A nanobody against a Marininema copper chaperone

Our target is a copper chaperone from Marininema, or possibly one domain of it. The site is a stretch of beta sheet, where valine and isoleucine side chains lie among polar ones, together with the neighbouring loops.

The target sequence: MAITVLNVKGMSCDHCKASITGALEKISGVDKVTVDIDAGIAIVEHQETISDINILKEAIEEQGYDVEEG

The starting binder, a 123-residue nanobody: QVQLQESGGGLVQAGGSLRLSCAASGQTFRILLMGWFRQAPGKEREFVALIDVSDGSTYYADSVQGRFTISRDNAETTVYLQMNSLKPEDTAVYYCAAFVRDEDDPDLVYWYWGQGTQVTVSS

Modelled complex:
């Protein structure tokens, strides 16, 4: 079990949360997605088989959001 | 900047308990998440537990679920990890971690790390 935290720009509503959650949950190896709109972050619990977090970033970027990692 | 100081590590017998503390100081209003990672000899650093500062939500690695409890003192930026039913496999250096947003550029985020505290569980 690993955790990745991503800064997601432009999240302002539940519609944004659903879009981001849905995109991330489709990725094989993602176990749980939590989106905190007020903090502007997505918290992704995933299997260690996801070693390149760019797959997570790209999924969010495809929904139209800019993403930064720490 | 944010500074993190761990305490509470030590040597304990299998089945025992320890409580770790992490005190944050400096620009602590920028902290979004706080918690703990650990690194055993010859292994990669791994997630243990996190708490979301804004809403109090907690997250645990499967290996510690039900045995470890993360909590926060709302009056101070101090996070605790109560570790119960300890196993030799829990032996590691435990690092306090904070995920922080830059004060001037809201697009910038950082992980801050403490110095680490050794936890050793003997059989």
């Amino acid at each position: 079990m690993a955790i990745t935290v991503l800064n997601v720009k432009g999240m302002s509503c539940d519609h944004c949360k659903a879009s981001i959650t849905g995109a991330l949950e489709k990725i094989s190896g993602v176990d749980k997605v939590t989106v905190d709109i007020d903090a502007g972050i997505a918290i992704v619990e995933h299997q260690e088989t996801i070693s390149d977090i760019n797959i997570l970033k790209e999924a969010i970027e495809e929904q139209g959001y800019d993403v930064e990692e720490g | 900047q944010v500074q993190l100081q761990e305490s509470g590590g030590g040597l304990v017998q299998a089945g025992g308990s320890l409580r770790l503390s992490c005190a944050a100081s400096g620009q602590t209003f920028r902290i979004l998440l706080m918690g703990w990672f650990r690194q055993a000899p010859g292994k990669e650093r791994e997630f243990v537990a996190l708490i979301d500062v804004s809403d109090g939500s907690t997250y645990y690695a499967d290996s510690v679920q039900g045995r470890f409890t993360i909590s926060r003192d709302n009056a101070e930026t101090t996070v605790y990890l109560q570790m119960n039913s300890l196993k030799p496999e829990d032996t590691a250096v435990y690092y306090c971690a904070a995920f922080v947003r830059d004060e001037d550029d809201p697009d910038l985020v950082y992980w801050y790390w403490g110095q680490g505290t050794q936890v050793t569980v003997s059989s």

Numbering runs sequentially along each chain, not by an antibody scheme, and CDR1, CDR2 and CDR3 are the binder's variable loops. All structures and binding outcomes here are computed predictions, not laboratory measurements. Each round makes swaps in the parent sequence, meaning the best binder so far.

1. Does Asp55Asn+Tyr59Leu outperform the starting binder? No, it is predicted to bind far worse. In CDR2, Asp55 sits near the like charge of target Asp36, while Tyr59 rests against target Thr34 and Ile43. The variant has no reliable placement on the target. Removing a repulsion ought to help, so we might suspect the lost ring, but the swaps cannot be separated.

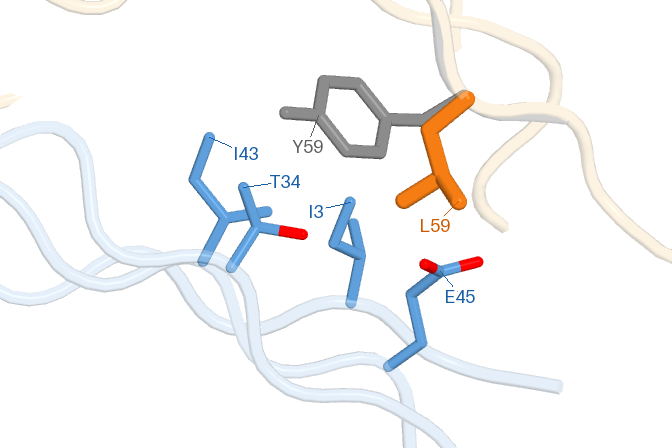
Tyr59Leu overlaid on the parent pose near target Thr34 and Ile43, with the old side chain gray, the new one orange and target residues blue. Dashes in these pictures mark polar contacts in a single prediction; the text follows the consensus of the predictions, so the two can differ.

2. Is Leu50Lys+Arg101Gly a better binder, a worse one, or equivalent? A far worse one, by prediction, with no dependable pose. Leu50 in CDR2 meets target Ile3, and Arg101 in CDR3 hydrogen-bonds to target Asn7 and the Ala39 backbone. Lysine would bring charge to a greasy contact, and glycine has no side chain to make those bonds.

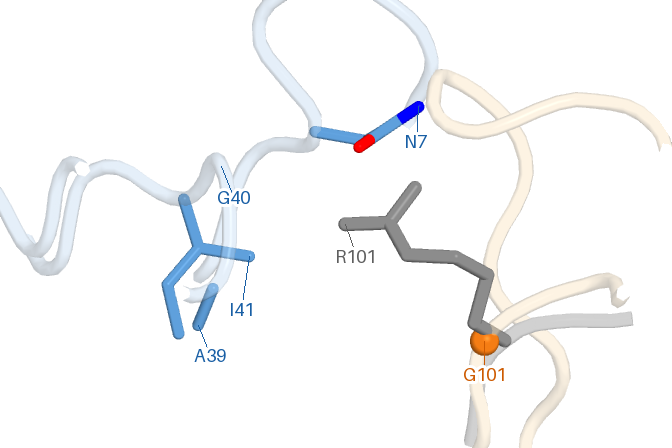
Arg101Gly overlaid on the parent pose, beside target Asn7 and Ala39.

3. Tighter, looser or the same for Asp52Arg+Phe99Leu? Much looser, the model says. Asp52 in CDR2 lies close to target Asp36, so arginine looks attractive on paper. But it is also bulky, and leucine removes the CDR3 ring that covers target Val5. Without a trustworthy pose, either explanation remains possible.

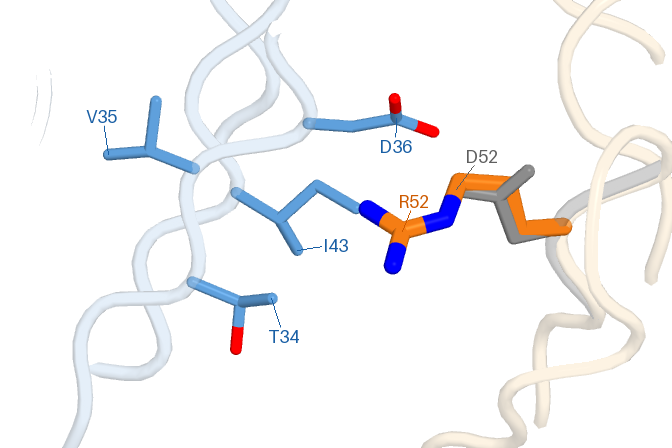
Asp52Arg overlaid on the parent pose, near target Thr34, Asp36 and Ile43.

4. Does Tyr59Phe+Glu103Arg outperform the parent sequence? Yes, it is predicted to bind better. Phe59 keeps the contacts with target Thr34 and Ile43, suggesting that the hydroxyl is dispensable. Position 103 in CDR3 makes no lasting contact before or after its charge reversal, while framework Phe47 gains a contact with target Met1. We cannot credit either swap alone, and both enter the parent sequence.

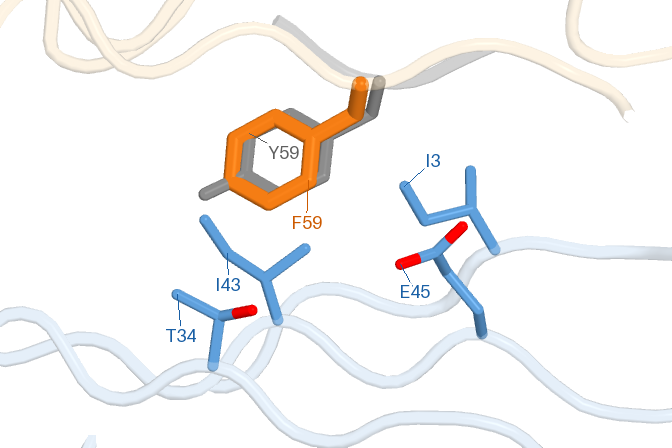
Tyr59Phe beside target Ile3, Thr34, Ile43 and Glu45.

5. How does Asp52Trp+Asp107Glu rate: better, worse or equivalent? Far worse in the prediction, and its placement is uncertain. Asp107 in CDR3 lies against target Lys9, forms a salt bridge with it, and bonds through its backbone to target Asn7. Glutamate's extra length may disturb that arrangement, or tryptophan may crowd target Asp36.

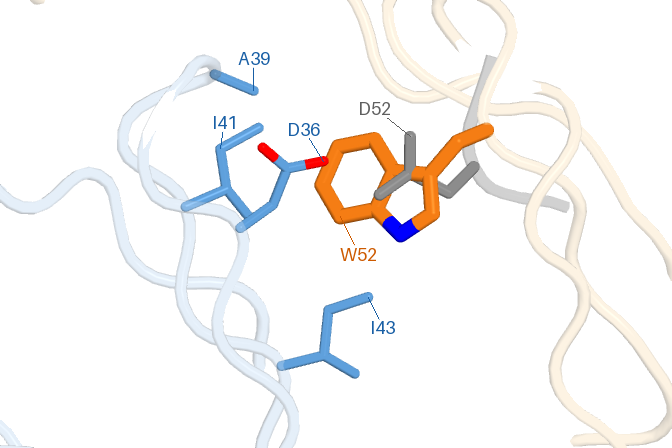
Asp52Trp among target Asp36, Ala39, Ile41 and Ile43.

6. What is the verdict on Leu33Ile+Phe99Met? Much looser predicted binding, with no settled pose. In the parent sequence, Leu33 of CDR1 nestles among target Val5, Ile41 and Ile43, and Phe99 touches target Val5 and Gly70. Both replacements are hydrophobic, so shape probably matters as well as greasiness.

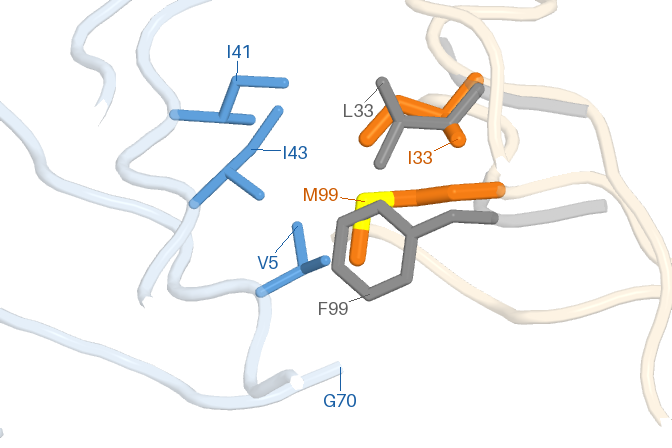
Leu33Ile+Phe99Met with target Val5, Ile41, Ile43 and Gly70.

7. Can Phe99Lys+Arg101Thr beat the parent sequence? No, it falls far behind in the model, which cannot place it reliably. Lysine would put a charge where the ring covers target Val5, and threonine is probably too short for arginine's bonds to target Asn7 and Ala39.

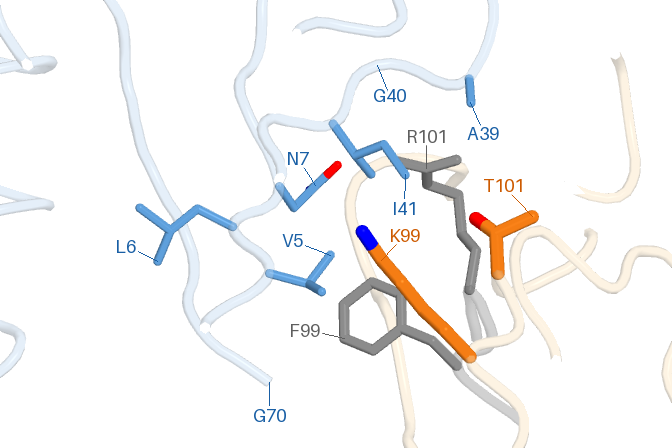
Phe99Lys+Arg101Thr overlaid on the parent pose, near target Val5, Asn7 and Ala39.

8. Is Leu50Thr+Arg101Leu better, worse or equivalent? It is computed to be far worse, and no convincing complex emerges. Threonine offers target Ile3 less hydrophobic surface, while a leucine side chain cannot hydrogen-bond to target Asn7 or Ala39. Either loss could be responsible.

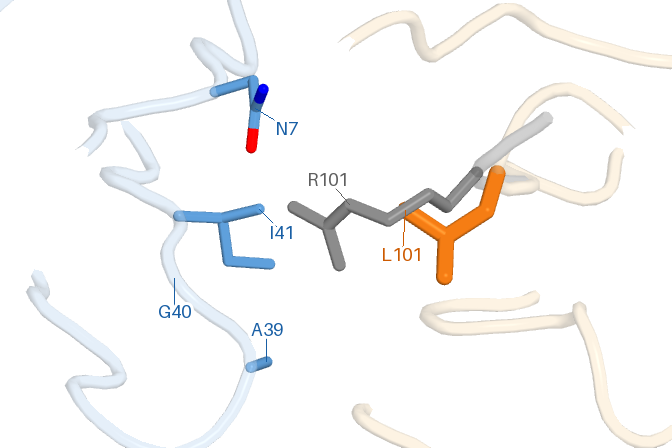
Arg101Leu overlaid on the parent pose, beside target Asn7 and Ala39.

9. Does Phe99Gln+Arg101Ser tighten binding, loosen it or leave it alone? It loosens predicted binding greatly, leaving the pose in doubt. Glutamine is a polar substitute for the ring on target Val5. Serine can hydrogen-bond, but presumably lacks the reach to link target Asn7 and Ala39.

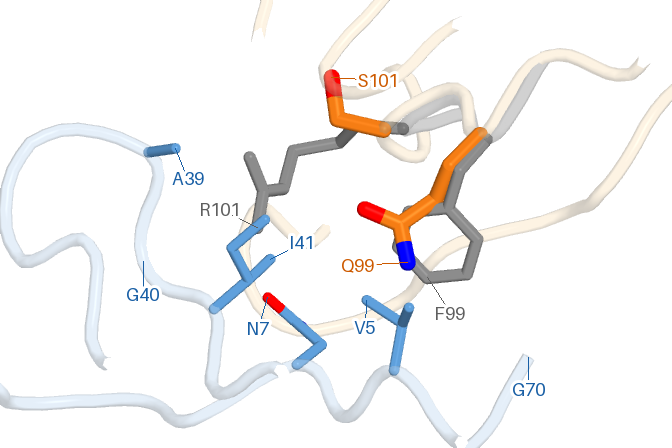
Phe99Gln+Arg101Ser overlaid on the parent pose, near target Val5, Asn7 and Ala39.

10. Does Phe99Val+Asp107Gly outperform the parent sequence? No, it is expected to underperform by a wide margin. Valine is smaller than the ring that reaches target Val5 and Gly70, and glycine gives up the salt bridge to target Lys9. With no reliable structure, this round alone cannot tell us which matters.

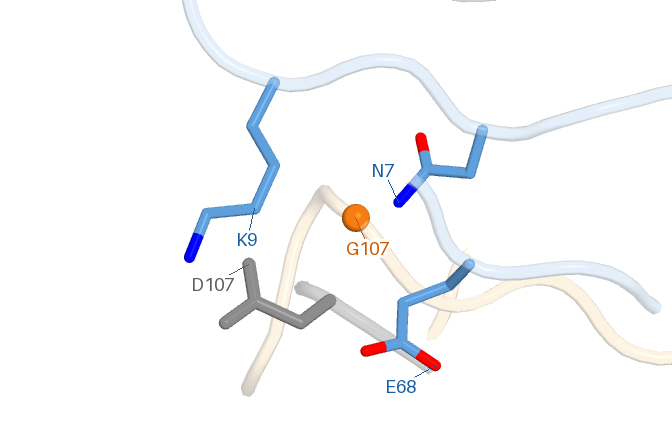
Asp107Gly overlaid on the parent pose, near target Asn7, Lys9 and Glu68.

11. Better, worse or equivalent for Asp52Phe+Tyr110Leu? Far worse, according to a prediction that finds no firm pose. Phenylalanine removes a like charge beside target Asp36 but adds a rigid ring. Tyr110 in CDR3 only grazes target Gly70, so any cost of replacing it may lie in the loop's own shape.

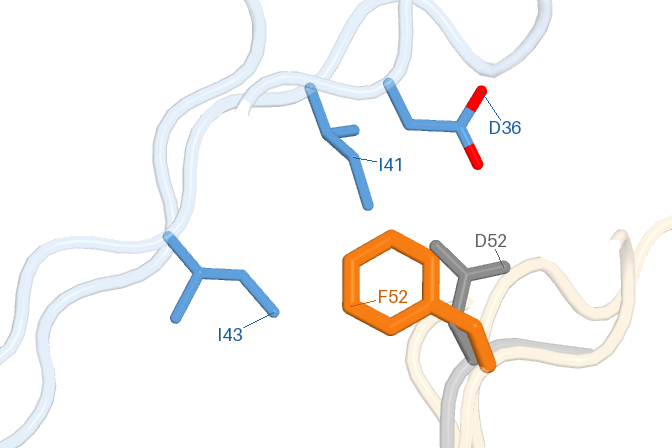
Asp52Phe beside target Asp36, Ile41 and Ile43.

12. Should we call Leu33Ile+Val109Met tighter, looser or the same? Looser, as modelled. Ile33 still meets target Val5, Ile41 and Ile43. In CDR3, Met109 keeps valine's contact with target Asn7 and adds target Ile41, but binder Arg101 loses its hydrogen bond to that asparagine, which may outweigh the added packing. Since round 6 shares Leu33Ile and fares worse, Phe99Met probably contributes to that larger drop.

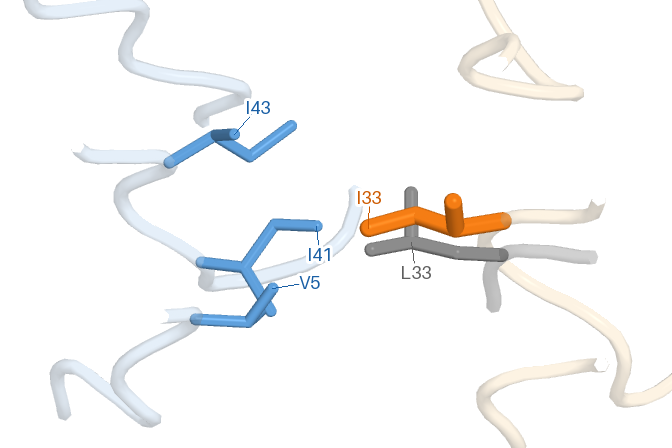
Leu33Ile among target Val5, Ile41 and Ile43.

13. Does Leu33Phe+Tyr110Leu improve on the parent sequence? No, its predicted binding is far poorer and its position unresolved. A ring may be too large for leucine's place among target Val5, Ile41 and Ile43. However, Tyr110Leu, at the fringe near target Gly70, is again a suspect.

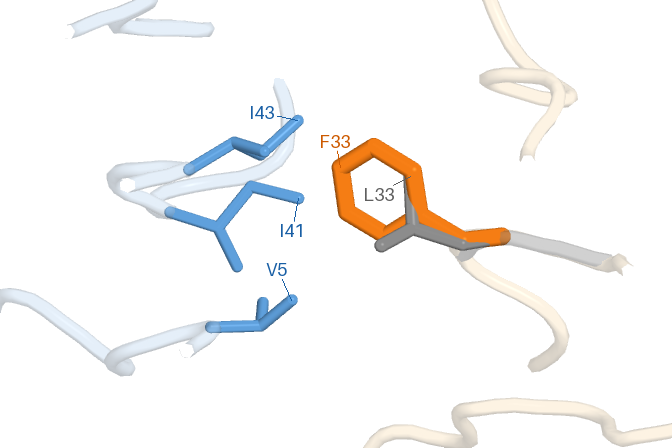
Leu33Phe overlaid on the parent pose, against target Val5, Ile41 and Ile43.

14. Does Leu50Asn+Asp52Thr make a better, worse or equivalent binder? A far worse one in the model, and it sits differently. Position 50 trades packing against target Ile3 for hydrogen bonds to target Lys32 and Glu45. Position 52, formerly near target Asp36, now bonds to target Lys32 and touches Thr34. These polar contacts apparently cannot make up for the original fit.

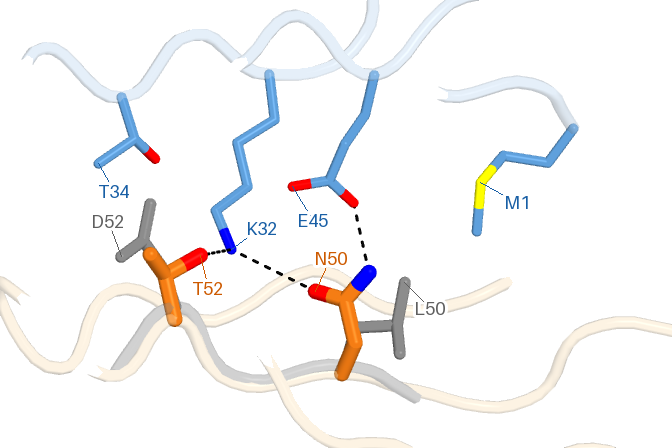
Leu50Asn+Asp52Thr near target Lys32, Thr34 and Glu45, with the old binder overlaid on the new pose.

15. What verdict does Ser54Phe+Phe59Leu earn? Much looser computed binding. In CDR2, Ser54's hydrogen bond to target Asp36 gives way to a ring against target Ala39. Position 59 leaves target Thr34 and Ile43 for Lys32 and Glu45. Both changes may hurt, and leucine at 59 has now accompanied two large losses.

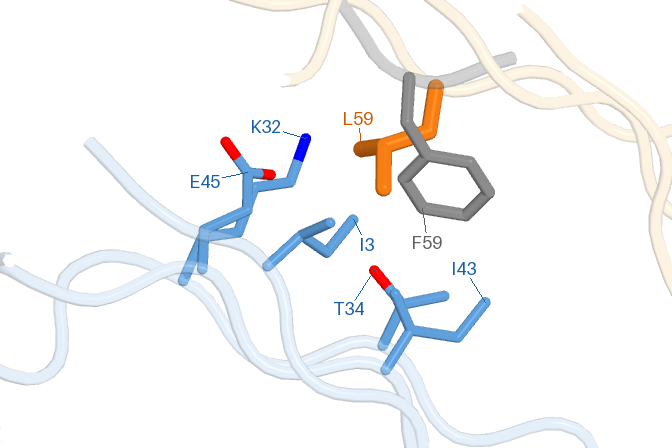
Phe59Leu with target Lys32, Thr34, Ile43 and Glu45.

16. Can Leu33Met+Tyr110Leu outperform the parent sequence? No, it is predicted to do far worse, with no credible pose. Flexible methionine may fit target Val5, Ile41 and Ile43 less neatly than leucine. Yet Tyr110Leu has now fared badly with three different partners, hinting that the ring matters despite its faint contact with target Gly70.

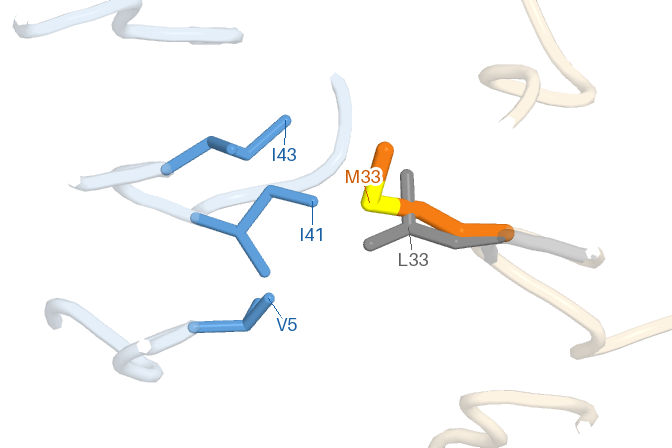
Leu33Met overlaid on the parent pose, against target Val5, Ile41 and Ile43.

17. Is Asp52Leu+Tyr110Trp better, worse or equivalent? About equivalent in predicted binding, so the parent sequence stays. Leu52 rests against target Asp36 and Ile43, and neither binder position 52 nor 55 now holds a like charge close to that aspartate. Trp110, like tyrosine, just brushes target Gly70. The contacts do not explain why easing the repulsion brings no net gain.

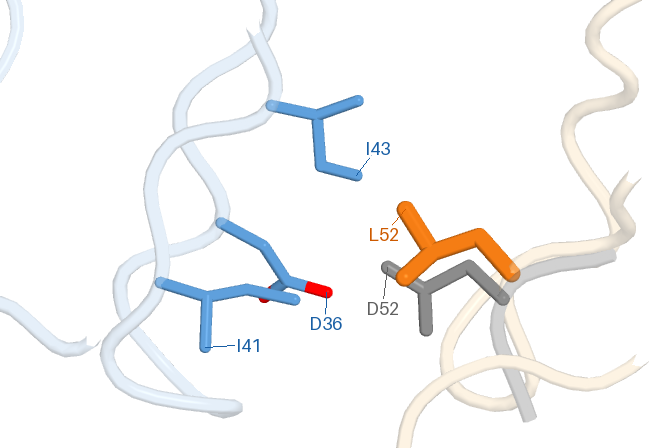
Asp52Leu beside target Asp36, Ile41 and Ile43.

18. Tighter, looser or unchanged with Asp107His+Val109Met? Far looser, the prediction says, and the complex is poorly defined. Histidine replaces the acid paired with target Lys9 by a bulkier ring, while methionine lengthens the side chain against target Asn7. Together they may crowd this stretch of CDR3.

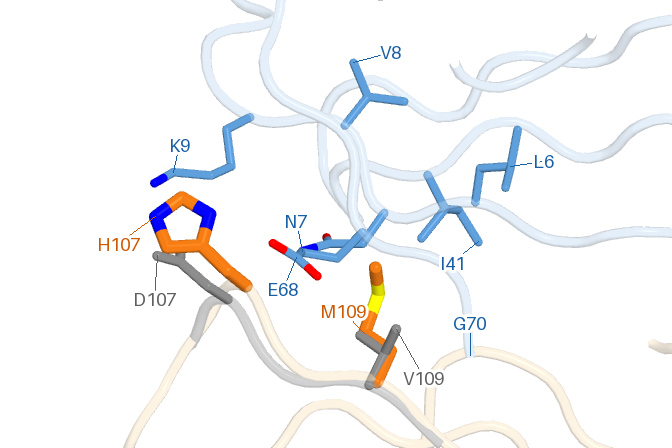
Asp107His+Val109Met overlaid on the parent pose, near target Asn7, Lys9 and Ile41.

19. Does Asp107Gly+Tyr110Phe outperform the parent sequence? Yes, it is predicted to bind far better, and both swaps are kept. Gly107 loses the salt bridge and backbone bond, only skimming target Asn7, Lys9 and Glu68, while Phe110 still grazes target Gly70. The gains appear nearby: binder Pro106 bonds through its backbone to target Asn7, binder Arg101 adds a bond to the target's Gly40 backbone, and binder Val109 reaches target Glu68. Glycine may let the loop settle more comfortably, though neither swap is tested alone. Looking back, Phe99Val becomes the likelier culprit in round 10.

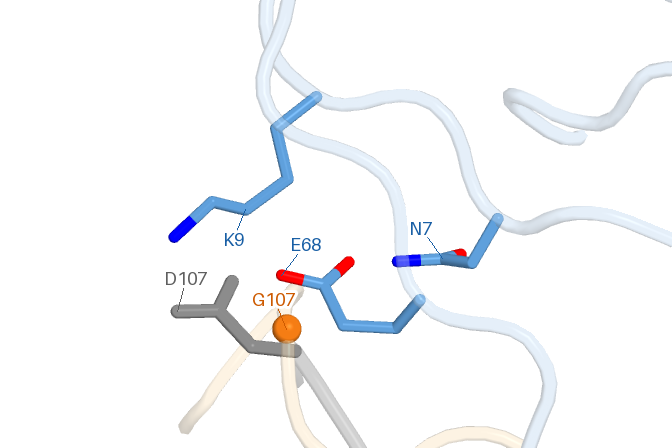
Asp107Gly near target Asn7, Lys9 and Glu68.

The best design overall carries Tyr59Phe+Glu103Arg+Asp107Gly+Tyr110Phe. It is predicted to bind far better than the starting nanobody, with a confidently modelled interface.

Its sequence: QVQLQESGGGLVQAGGSLRLSCAASGQTFRILLMGWFRQAPGKEREFVALIDVSDGSTFYADSVQGRFTISRDNAETTVYLQMNSLKPEDTAVYYCAAFVRDRDDPGLVFWYWGQGTQVTVSS

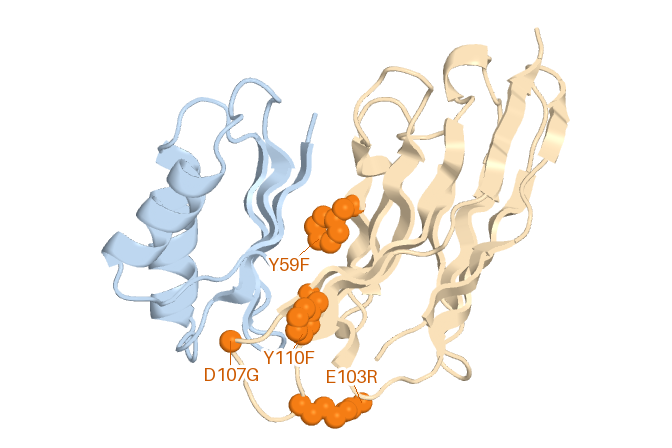
The whole final complex, with the target pale blue, the binder pale orange and side chains that differ from the start as orange spheres.

So what does this target want from a binder? The predictions favor a well-fitted hydrophobic cover for its sheet. The binder's Phe37, Phe47, Leu50 and Phe59 gather around target Ile3, and its Leu33, Phe99 and Trp111 cover target Val5. Leu33 also reaches target Ile41 and Ile43, and Phe59 reaches target Thr34 and Ile43. The binder's Phe37, Phe47 and Trp111 are never varied, so their importance rests on contacts alone.

Around that core, the predictions favor well-placed hydrogen bonds: a long arginine at 101 reaching target Asn7 and the Ala39 and Gly40 backbones, the backbone of binder Pro106 meeting the same asparagine, and a small serine at 54 facing target Asp36. CDR3 does best with glycine at 107, compact valine at 109 and phenylalanine at 110. The salt bridge to target Lys9 appears dispensable, and the binder's acids near target Asp36 are tolerated.

Because the swaps all come in pairs, the warnings are inferences. The predictions disfavor designs that replace Phe99 or Arg101, reshape Leu33, make position 50 polar, put arginine or an aromatic ring at 52, lengthen Val109 to methionine, or exchange the rings at 59 and 110 for leucine.